Biochemist: The target is a TIM44-like domain-containing protein from Lactococcus lactis subsp. cremoris.

Target sequence: MNDPALAQEIEEIFLNVQEAWDKQDLQSLSPFYGDQLYEKHQKVLEKMRNKGQINHTRSAILDGITRYKEIKDNQFEVDLYFVAIDYLVSIDSGQIISGNNQYRREFKQRWTFSGQKGALRVEKMREFKI

Starting nanobody, numbered sequentially along the chain: QVQLVESGGGLVQAGGSLRLSCAASGSIISNAYTGWYRQAPGKQRELVAAITRRGFIEYADSVKGRFTLSRDNAKNTVYLQMNSLKPEDTAVYYCNVNSGTQYWGQGTQVTVSS

Folding the sequences together gives this model.
Amino acid sequence: MNDPALAQEIEEIFLNVQEAWDKQDLQSLSPFYGDQLYEKHQKVLEKMRNKGQINHTRSAILDGITRYKEIKDNQFEVDLYFVAIDYLVSIDSGQIISGNNQYRREFKQRWTFSGQKGALRVEKMREFKI
Amino acid sequence: QVQLVESGGGLVQAGGSLRLSCAASGSIISNAYTGWYRQAPGKQRELVAAITRRGFIEYADSVKGRFTLSRDNAKNTVYLQMNSLKPEDTAVYYCNVNSGTQYWGQGTQVTVSS
């Protein structure tokens, strides 16, 4: 990606998303989330809470932003490559249900953004297995 | 079966240099998140440096500017060049390869004397 200002904004949003998920604080993301994504992720967190589970994402580092593709008016996709510590833990027992709390692993996700520089919102996130 | 062979550790005076190597059997390193961790007595194992499949390299803040990680895909090997060594760098250094399965070396001791 040859647009440093756009890349910086994407990275800032990316890091805020990881922190909010780790802290179960989606409200802090309302300036950066499209309404449908926000509602979808609130339901995901509610479902996890009902199961007595928390997903933690920590120590994230964005490795690359690739595959910039405009898809319609004021929307584009990018592929995000990153590493992070990612694990699911039981609230009651503190046991790790899946993942690892000490070592990073690699991720690839496709994010759809809307808006213009300075006012981007995330509309969609799709995870790819790598 | 994948095996990791670490080498290059030893005893060195402060300000000196060492180069660690981690060679893997097979071609695993070019398709994996690979790096070095270290563990000093009584401390938790911590990241030192790692390289992603895409070639992005990360360093712990405590080693930036002094350590350089490199990868040779043809030799299926990663290297850690450690310069300006400090007593605080004394630890067992472990190679880690994550290709969907995690592989760990047995560790190589680095001791930096005053």
């Amino acid at each position: 990606m040859n647009d440093p200002a756009l890349a910086q904004e994407i990275e800032e949003i990316f890091l805020n998303v990881q922190e909010a998920w780790d802290k179960q604080d989606l409200q802090s993301l309302s300036p950066f989330y499209g309404d449908q994504l926000y509602e979808k992720h609130q339901k995901v967190l509610e479902k996890m809470r009902n199961k007595g589970q928390i997903n933690h994402t920590r120590s994230a580092i964005l490795d690359g932003i690739t595959r910039y593709k405009e898809i319609k008016d004021n929307q584009f996709e990018v592929d995000l490559y990153f590493v992070a510590i990612d694990y699911l833990v039981s609230i009651d027992s503190g046991q790790i249900i899946s993942g690892n709390n000490q070592y990073r692993r690699e991720f690839k996700q496709r994010w759809t953004f809307s808006g213009q520089k300075g006012a981007l919102r995330v509309e969609k996130m799709r995870e790819f297995k790598i | 079966q994948v095996q990791l062979v670490e080498s290059g550790g030893g005893l060195v005076q402060a300000g000196g240099s060492l180069r660690l190597s981690c060679a893997a059997s097979g071609s695993i390193i070019s398709n994996a998140y690979t790096g070095w961790y270290r563990q000093a007595p009584g401390k938790q194992r911590e990241l030192v440096a790692a390289i992603t499949r895409r070639g992005f390299i990360e360093y712990a803040d405590s080693v930036k500017g002094r350590f350089t990680l490199s990868r040779d895909n043809a030799k299926n090997t990663v290297y850690l060049q450690m310069n300006s060594l400090k007593p605080e760098d004394t630890a067992v250094y472990y190679c880690n390869v994550n290709s969907g399965t995690q592989y760990w070396g047995q560790g190589t001791q680095v001791t930096v004397s005053s």

Structural biologist: Every structure and change in binding here is computed, not measured.

Biochemist: What does R54->E do in the nanobody's CDR2?

Structural biologist: It is predicted to diminish binding sharply. The binder's R54 forms a salt bridge with target D63 and lies against target Y81. With glutamate, the complex cannot be placed reliably. Putting a negative charge beside D63 probably turns attraction into repulsion. The starting design remains the baseline.

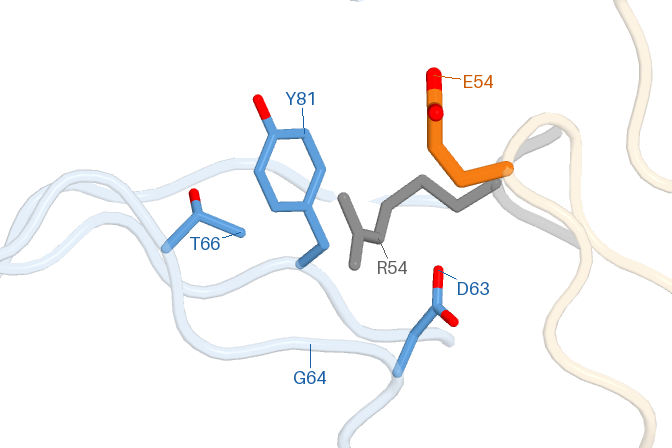
R54->E overlaid on the starting pose near target D63, G64, T66 and Y81, with the old side chain gray, the new one orange and target residues blue. Each close-up shows one of several predicted models, with close polar atoms joined by dashes; the description keeps to bonds found in a majority of the models.

Biochemist: And R54->F?

Structural biologist: That replacement is predicted to boost binding. The salt bridge goes, but F54 rests against target D63, T66 and Y81, and its backbone hydrogen-bonds to D63. The neighboring binder residue R53 shifts its backbone hydrogen bond from target E106 to D63 and gains contact with Y81. An aromatic ring seems to suit this patch of strand, while the backbone satisfies the aspartate. This variant becomes the baseline.

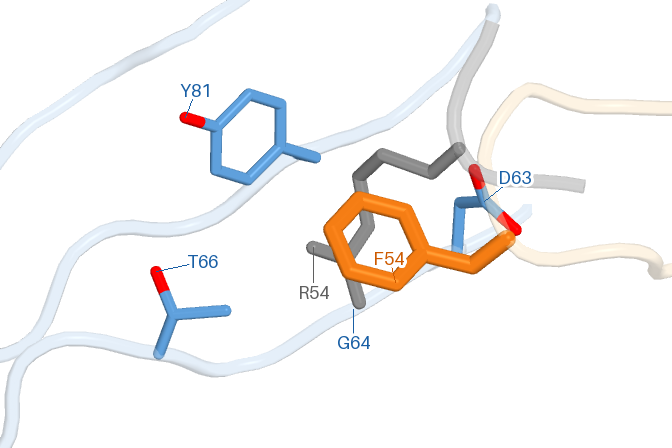
R54->F with target D63, G64, T66 and Y81.

Biochemist: How about N31->H/T52->H, in CDR1 and CDR2?

Structural biologist: The pair is predicted to be very harmful. Binder position 31 only grazes target E106 with either side chain. T52 hydrogen-bonds to target D63 and touches V83; histidine keeps a bond to D63 but trades V83 for I61. The larger ring may fit poorly, though these modest changes hardly explain so large a loss, and neither replacement can be blamed alone.

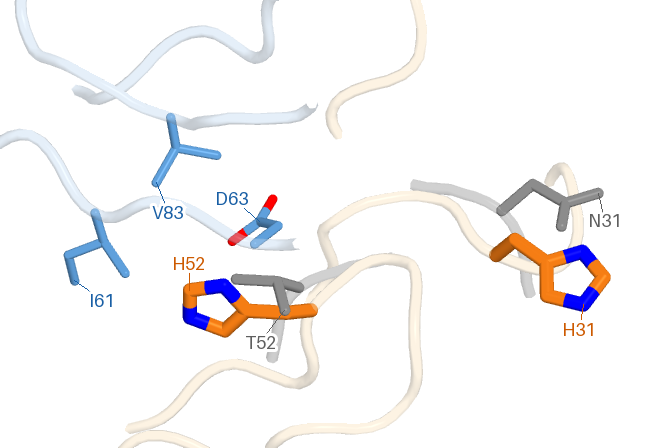
N31->H/T52->H with target I61, D63 and V83.

Biochemist: What happens with A32->N/T52->Y?

Structural biologist: Predicted binding is diminished. In CDR1, A32 brushes target E106, while N32 makes no lasting contact. Y52 lies against target V83 and E106 but gives up the hydrogen bond to D63. The nanobody shifts: its F56 gains V83 and a backbone bond to D63, but its Y33 leaves V83 and R104, and its framework Y37 leaves Y103. Bulk at 52 may be displacing the binder, though that replacement is not isolated.

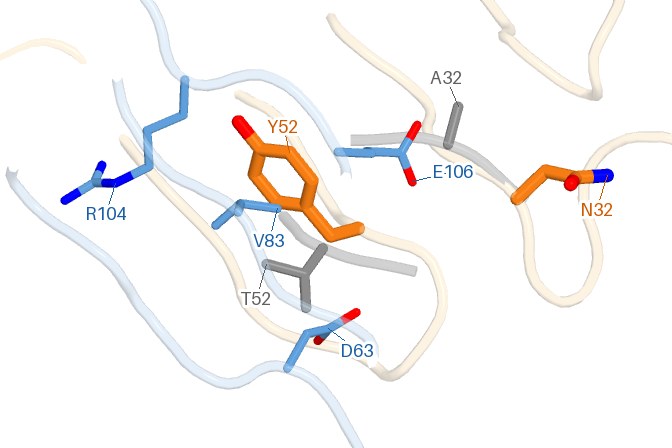
A32->N/T52->Y with target D63, V83, R104 and E106.

Biochemist: And F54->V/N98->W, which reaches into CDR3?

Structural biologist: A large drop in binding is predicted. In the baseline, F54 covers the patch around target Y81, while N98 touches target R105 and hydrogen-bonds to the backbone of R104. The variant gives no dependable arrangement of the two proteins. Valine may be too short, tryptophan too large, or both.

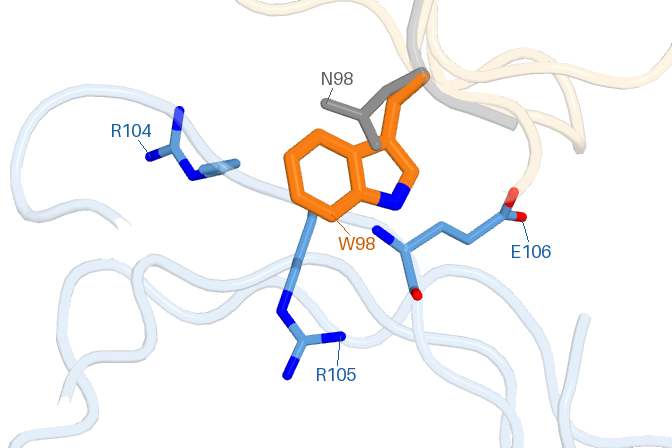
N98->W overlaid on the baseline pose near target R104, R105 and E106.

Biochemist: How does F54->R/F56->Y in CDR2 compare?

Structural biologist: It is predicted to be strongly harmful. R54 restores the salt bridge with target D63, but the T66 contact and its backbone bond to D63 disappear. Binder R53 loses Y81 and returns its backbone bond from D63 to E106. Y56 keeps phenylalanine's contact with target I61 and adds D63. Undoing the earlier gain at 54 probably accounts for part of the loss; the tyrosine's share is unknown.

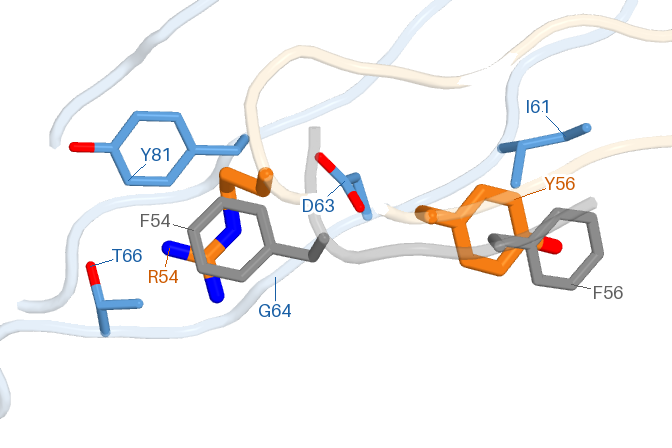
F54->R/F56->Y with target I61, D63, G64, T66 and Y81.

Biochemist: What about T52->R/Q102->A?

Structural biologist: This variant is predicted to diminish binding greatly, and it has no trustworthy pose. It removes the threonine hydroxyl that bonds to target D63, along with the CDR3 glutamine that touches target Y103. Arginine complements D63 in charge but may be too long for the space, although the two effects cannot be separated.

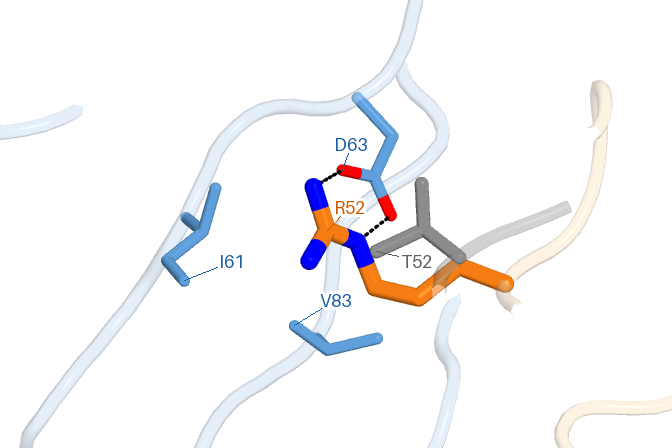
T52->R with target I61, D63 and V83.

Biochemist: What comes of Y33->D in CDR1?

Structural biologist: On its own, it is predicted to be severely harmful. The binder's Y33 lies against target V83 and R104, and with aspartate the docking becomes uncertain. A short, charged side chain probably cannot replace the ring's broad contact, even with an arginine nearby.

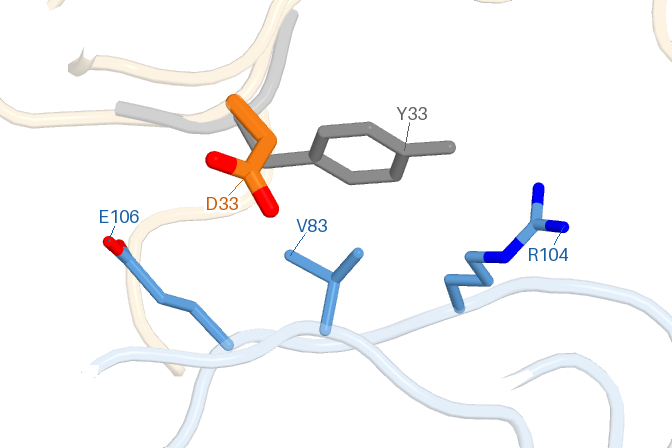
Y33->D overlaid on the baseline pose near target V83, R104 and E106.

Biochemist: Suppose CDR2 takes T52->I/R53->L?

Structural biologist: Binding is predicted to diminish steeply, with no reliable placement of the nanobody. T52 normally bonds to target D63, while R53 forms a salt bridge with target E106 and touches Y81 and I130. Neither hydrophobic side chain can pair with a carboxylate, which plausibly matters on this acidic surface. The F54 baseline stands.

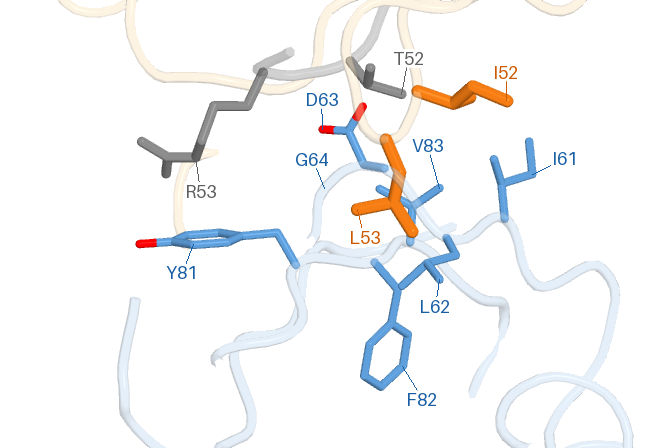
T52->I/R53->L overlaid on the baseline pose near target I61, D63, Y81 and V83.

Biochemist: And F56->K/E58->D, farther along CDR2?

Structural biologist: Together they are predicted to be helpful. F56 rests on target I61, whereas K56 hydrogen-bonds to the backbone of L62 and lies against D63. The shorter D58 keeps the salt bridge with target R104 and now touches I61. Binder F54 loses T66. Lysine near an acid and aspartate near a base make electrostatic sense, but neither earns the credit alone. Both join F54 in the baseline.

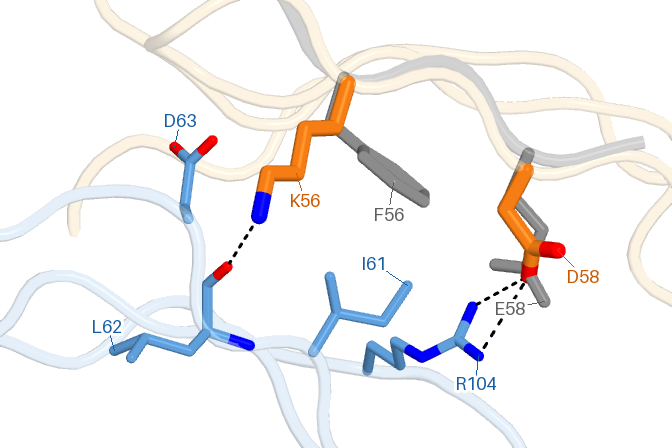
F56->K/E58->D with target I61, L62, D63 and R104.

Biochemist: What is the effect of R53->L/F54->Y?

Structural biologist: The predicted harm is large. Y54 reproduces phenylalanine's contacts with target D63, G64 and Y81. L53 retains the backbone bond to D63 but loses Y81, I130 and the salt bridge with E106, which binder Y33 now contacts instead. That points toward position 53, without clearing the tyrosine.

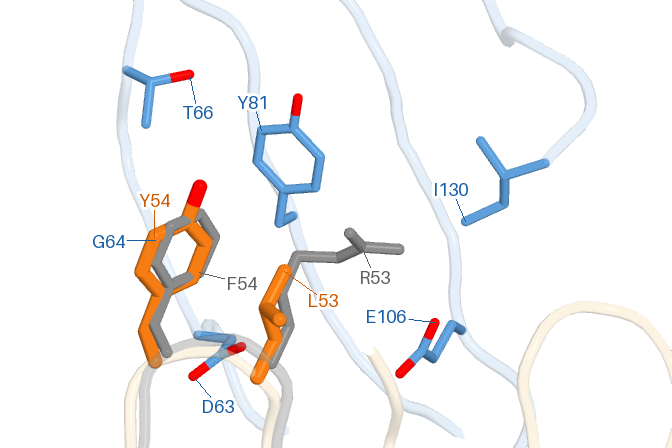
R53->L/F54->Y with target D63, G64, T66, Y81, E106 and I130.

Biochemist: And R53->N alone?

Structural biologist: It too is predicted to diminish binding heavily. Like leucine, asparagine keeps only the backbone bond to target D63. Binder Y33 picks up E106 and F54 regains T66, but these do not compensate. Polarity alone seems insufficient; the position apparently needs arginine's reach and positive charge.

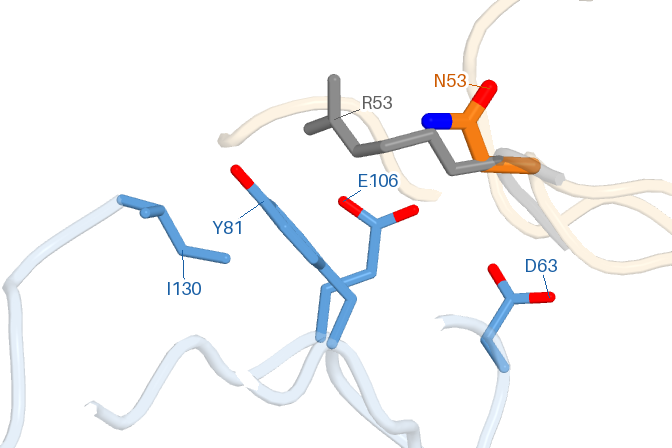
R53->N with target D63, Y81, E106 and I130.

Biochemist: What does Q102->D do in CDR3?

Structural biologist: It is predicted to be harmless, with no real gain. In this baseline the binder's Q102 only skims target Y103, R104 and R105, and aspartate skims just Y103. It makes no salt bridge with either arginine, so the position looks peripheral. The baseline keeps glutamine.

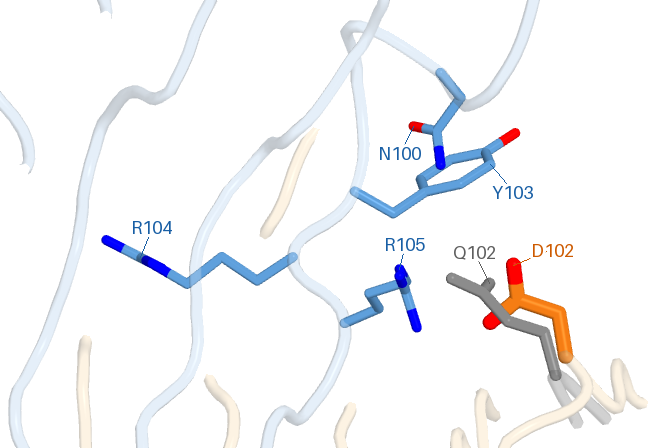
Q102->D with target N100, Y103, R104 and R105.

Biochemist: How does Y33->E fare?

Structural biologist: It is predicted to be very harmful. Y33 lies against target V83 and R104 and hydrogen-bonds to the latter. Glutamate still touches V83 and forms a salt bridge with R104, while binder N98 gains a bond to the R104 backbone and binder R53 loses I130. With the aspartate result, this suggests that the ring's surface is worth more here than a matching charge.

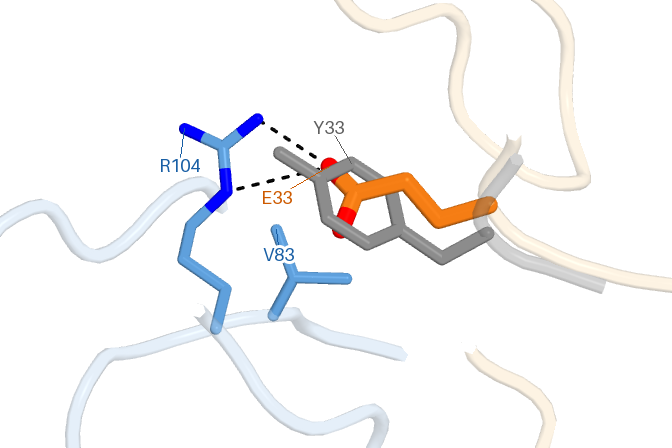
Y33->E with target V83 and R104.

Biochemist: What about T52->S/N98->G?

Structural biologist: Predicted binding is essentially unchanged. Serine preserves threonine's hydrogen bond to target D63. N98 touches target R105 and bonds to the backbone of E106; glycine loses R105 but bonds to that backbone through its own. Binder G100 gains a backbone bond with target I130, while D58 loses I61. A small hydroxyl side chain seems sufficient at 52. The baseline stays as it is.

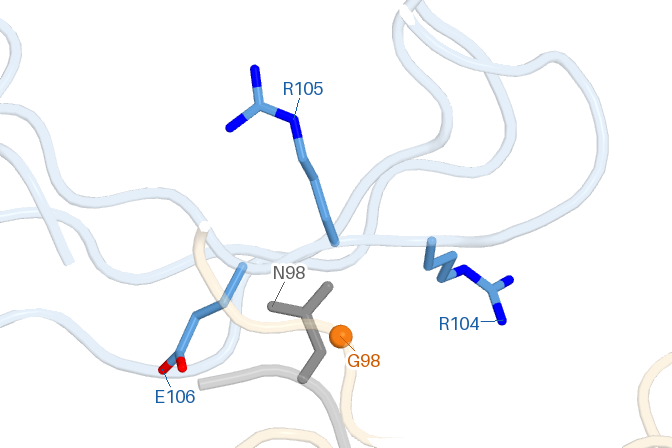
N98->G with target R104, R105 and E106.

Biochemist: And N98->Y?

Structural biologist: This replacement is predicted to boost binding. Tyrosine gives up asparagine's bond to the target E106 backbone, but hydrogen-bonds to R105 and lies against both R105 and E106. Binder R53 loses I130. The ring probably offers these long side chains more surface while keeping a polar group available. Y98 enters the baseline.

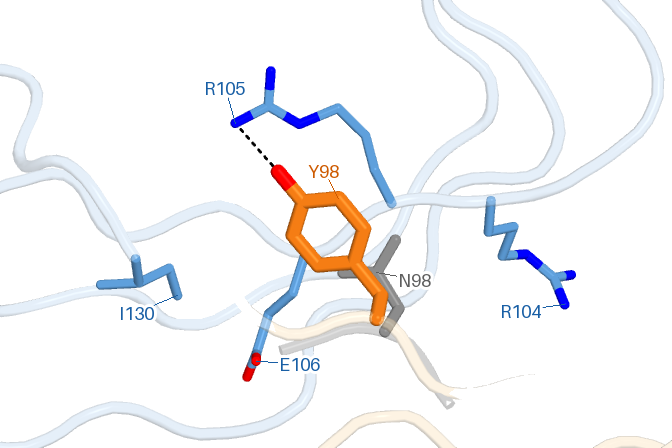
N98->Y with target R104, R105, E106 and I130.

Biochemist: Which design is best overall?

Structural biologist: The one carrying R54->F/F56->K/E58->D/N98->Y. It is predicted to bind far better than the starting nanobody, and its interface is modelled with confidence.

Its sequence is: QVQLVESGGGLVQAGGSLRLSCAASGSIISNAYTGWYRQAPGKQRELVAAITRFGKIDYADSVKGRFTLSRDNAKNTVYLQMNSLKPEDTAVYYCNVYSGTQYWGQGTQVTVSS

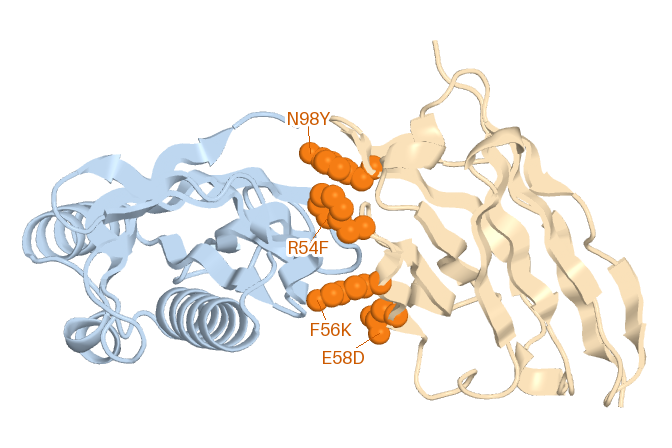
The whole final complex, with the target pale blue, the binder pale orange and side chains that differ from the start as orange spheres.

Biochemist: So what does this target want from a binder?

Structural biologist: The predictions favor a CDR2 built around target D63. That means a small hydroxyl side chain at binder position 52, and backbone hydrogen bonds from 53 and 54. Arginine at 53 reaches target E106 and Y81, and phenylalanine at 54 covers G64 and Y81. Lysine at 56 and aspartate at 58 are favored as a pair, engaging the target's L62 backbone and R104 respectively.

They also favor aromatic side chains along the target's 103 to 106 stretch: binder Y33 against R104 and nearby V83, and Y98 against R105 and E106. The framework's Y37 and W104 rest on target Y103, though neither is varied. Binder position 102 appears more tolerant.

The predictions argue against acids at binder positions 33 and 54 and against giving up R53. Large or purely hydrophobic side chains at 52 also look risky, although they appear only in paired replacements. Finally, a salt bridge is not automatically an advantage: at both 33 and 54, an aromatic ring is predicted to bind better than a charged side chain that forms one.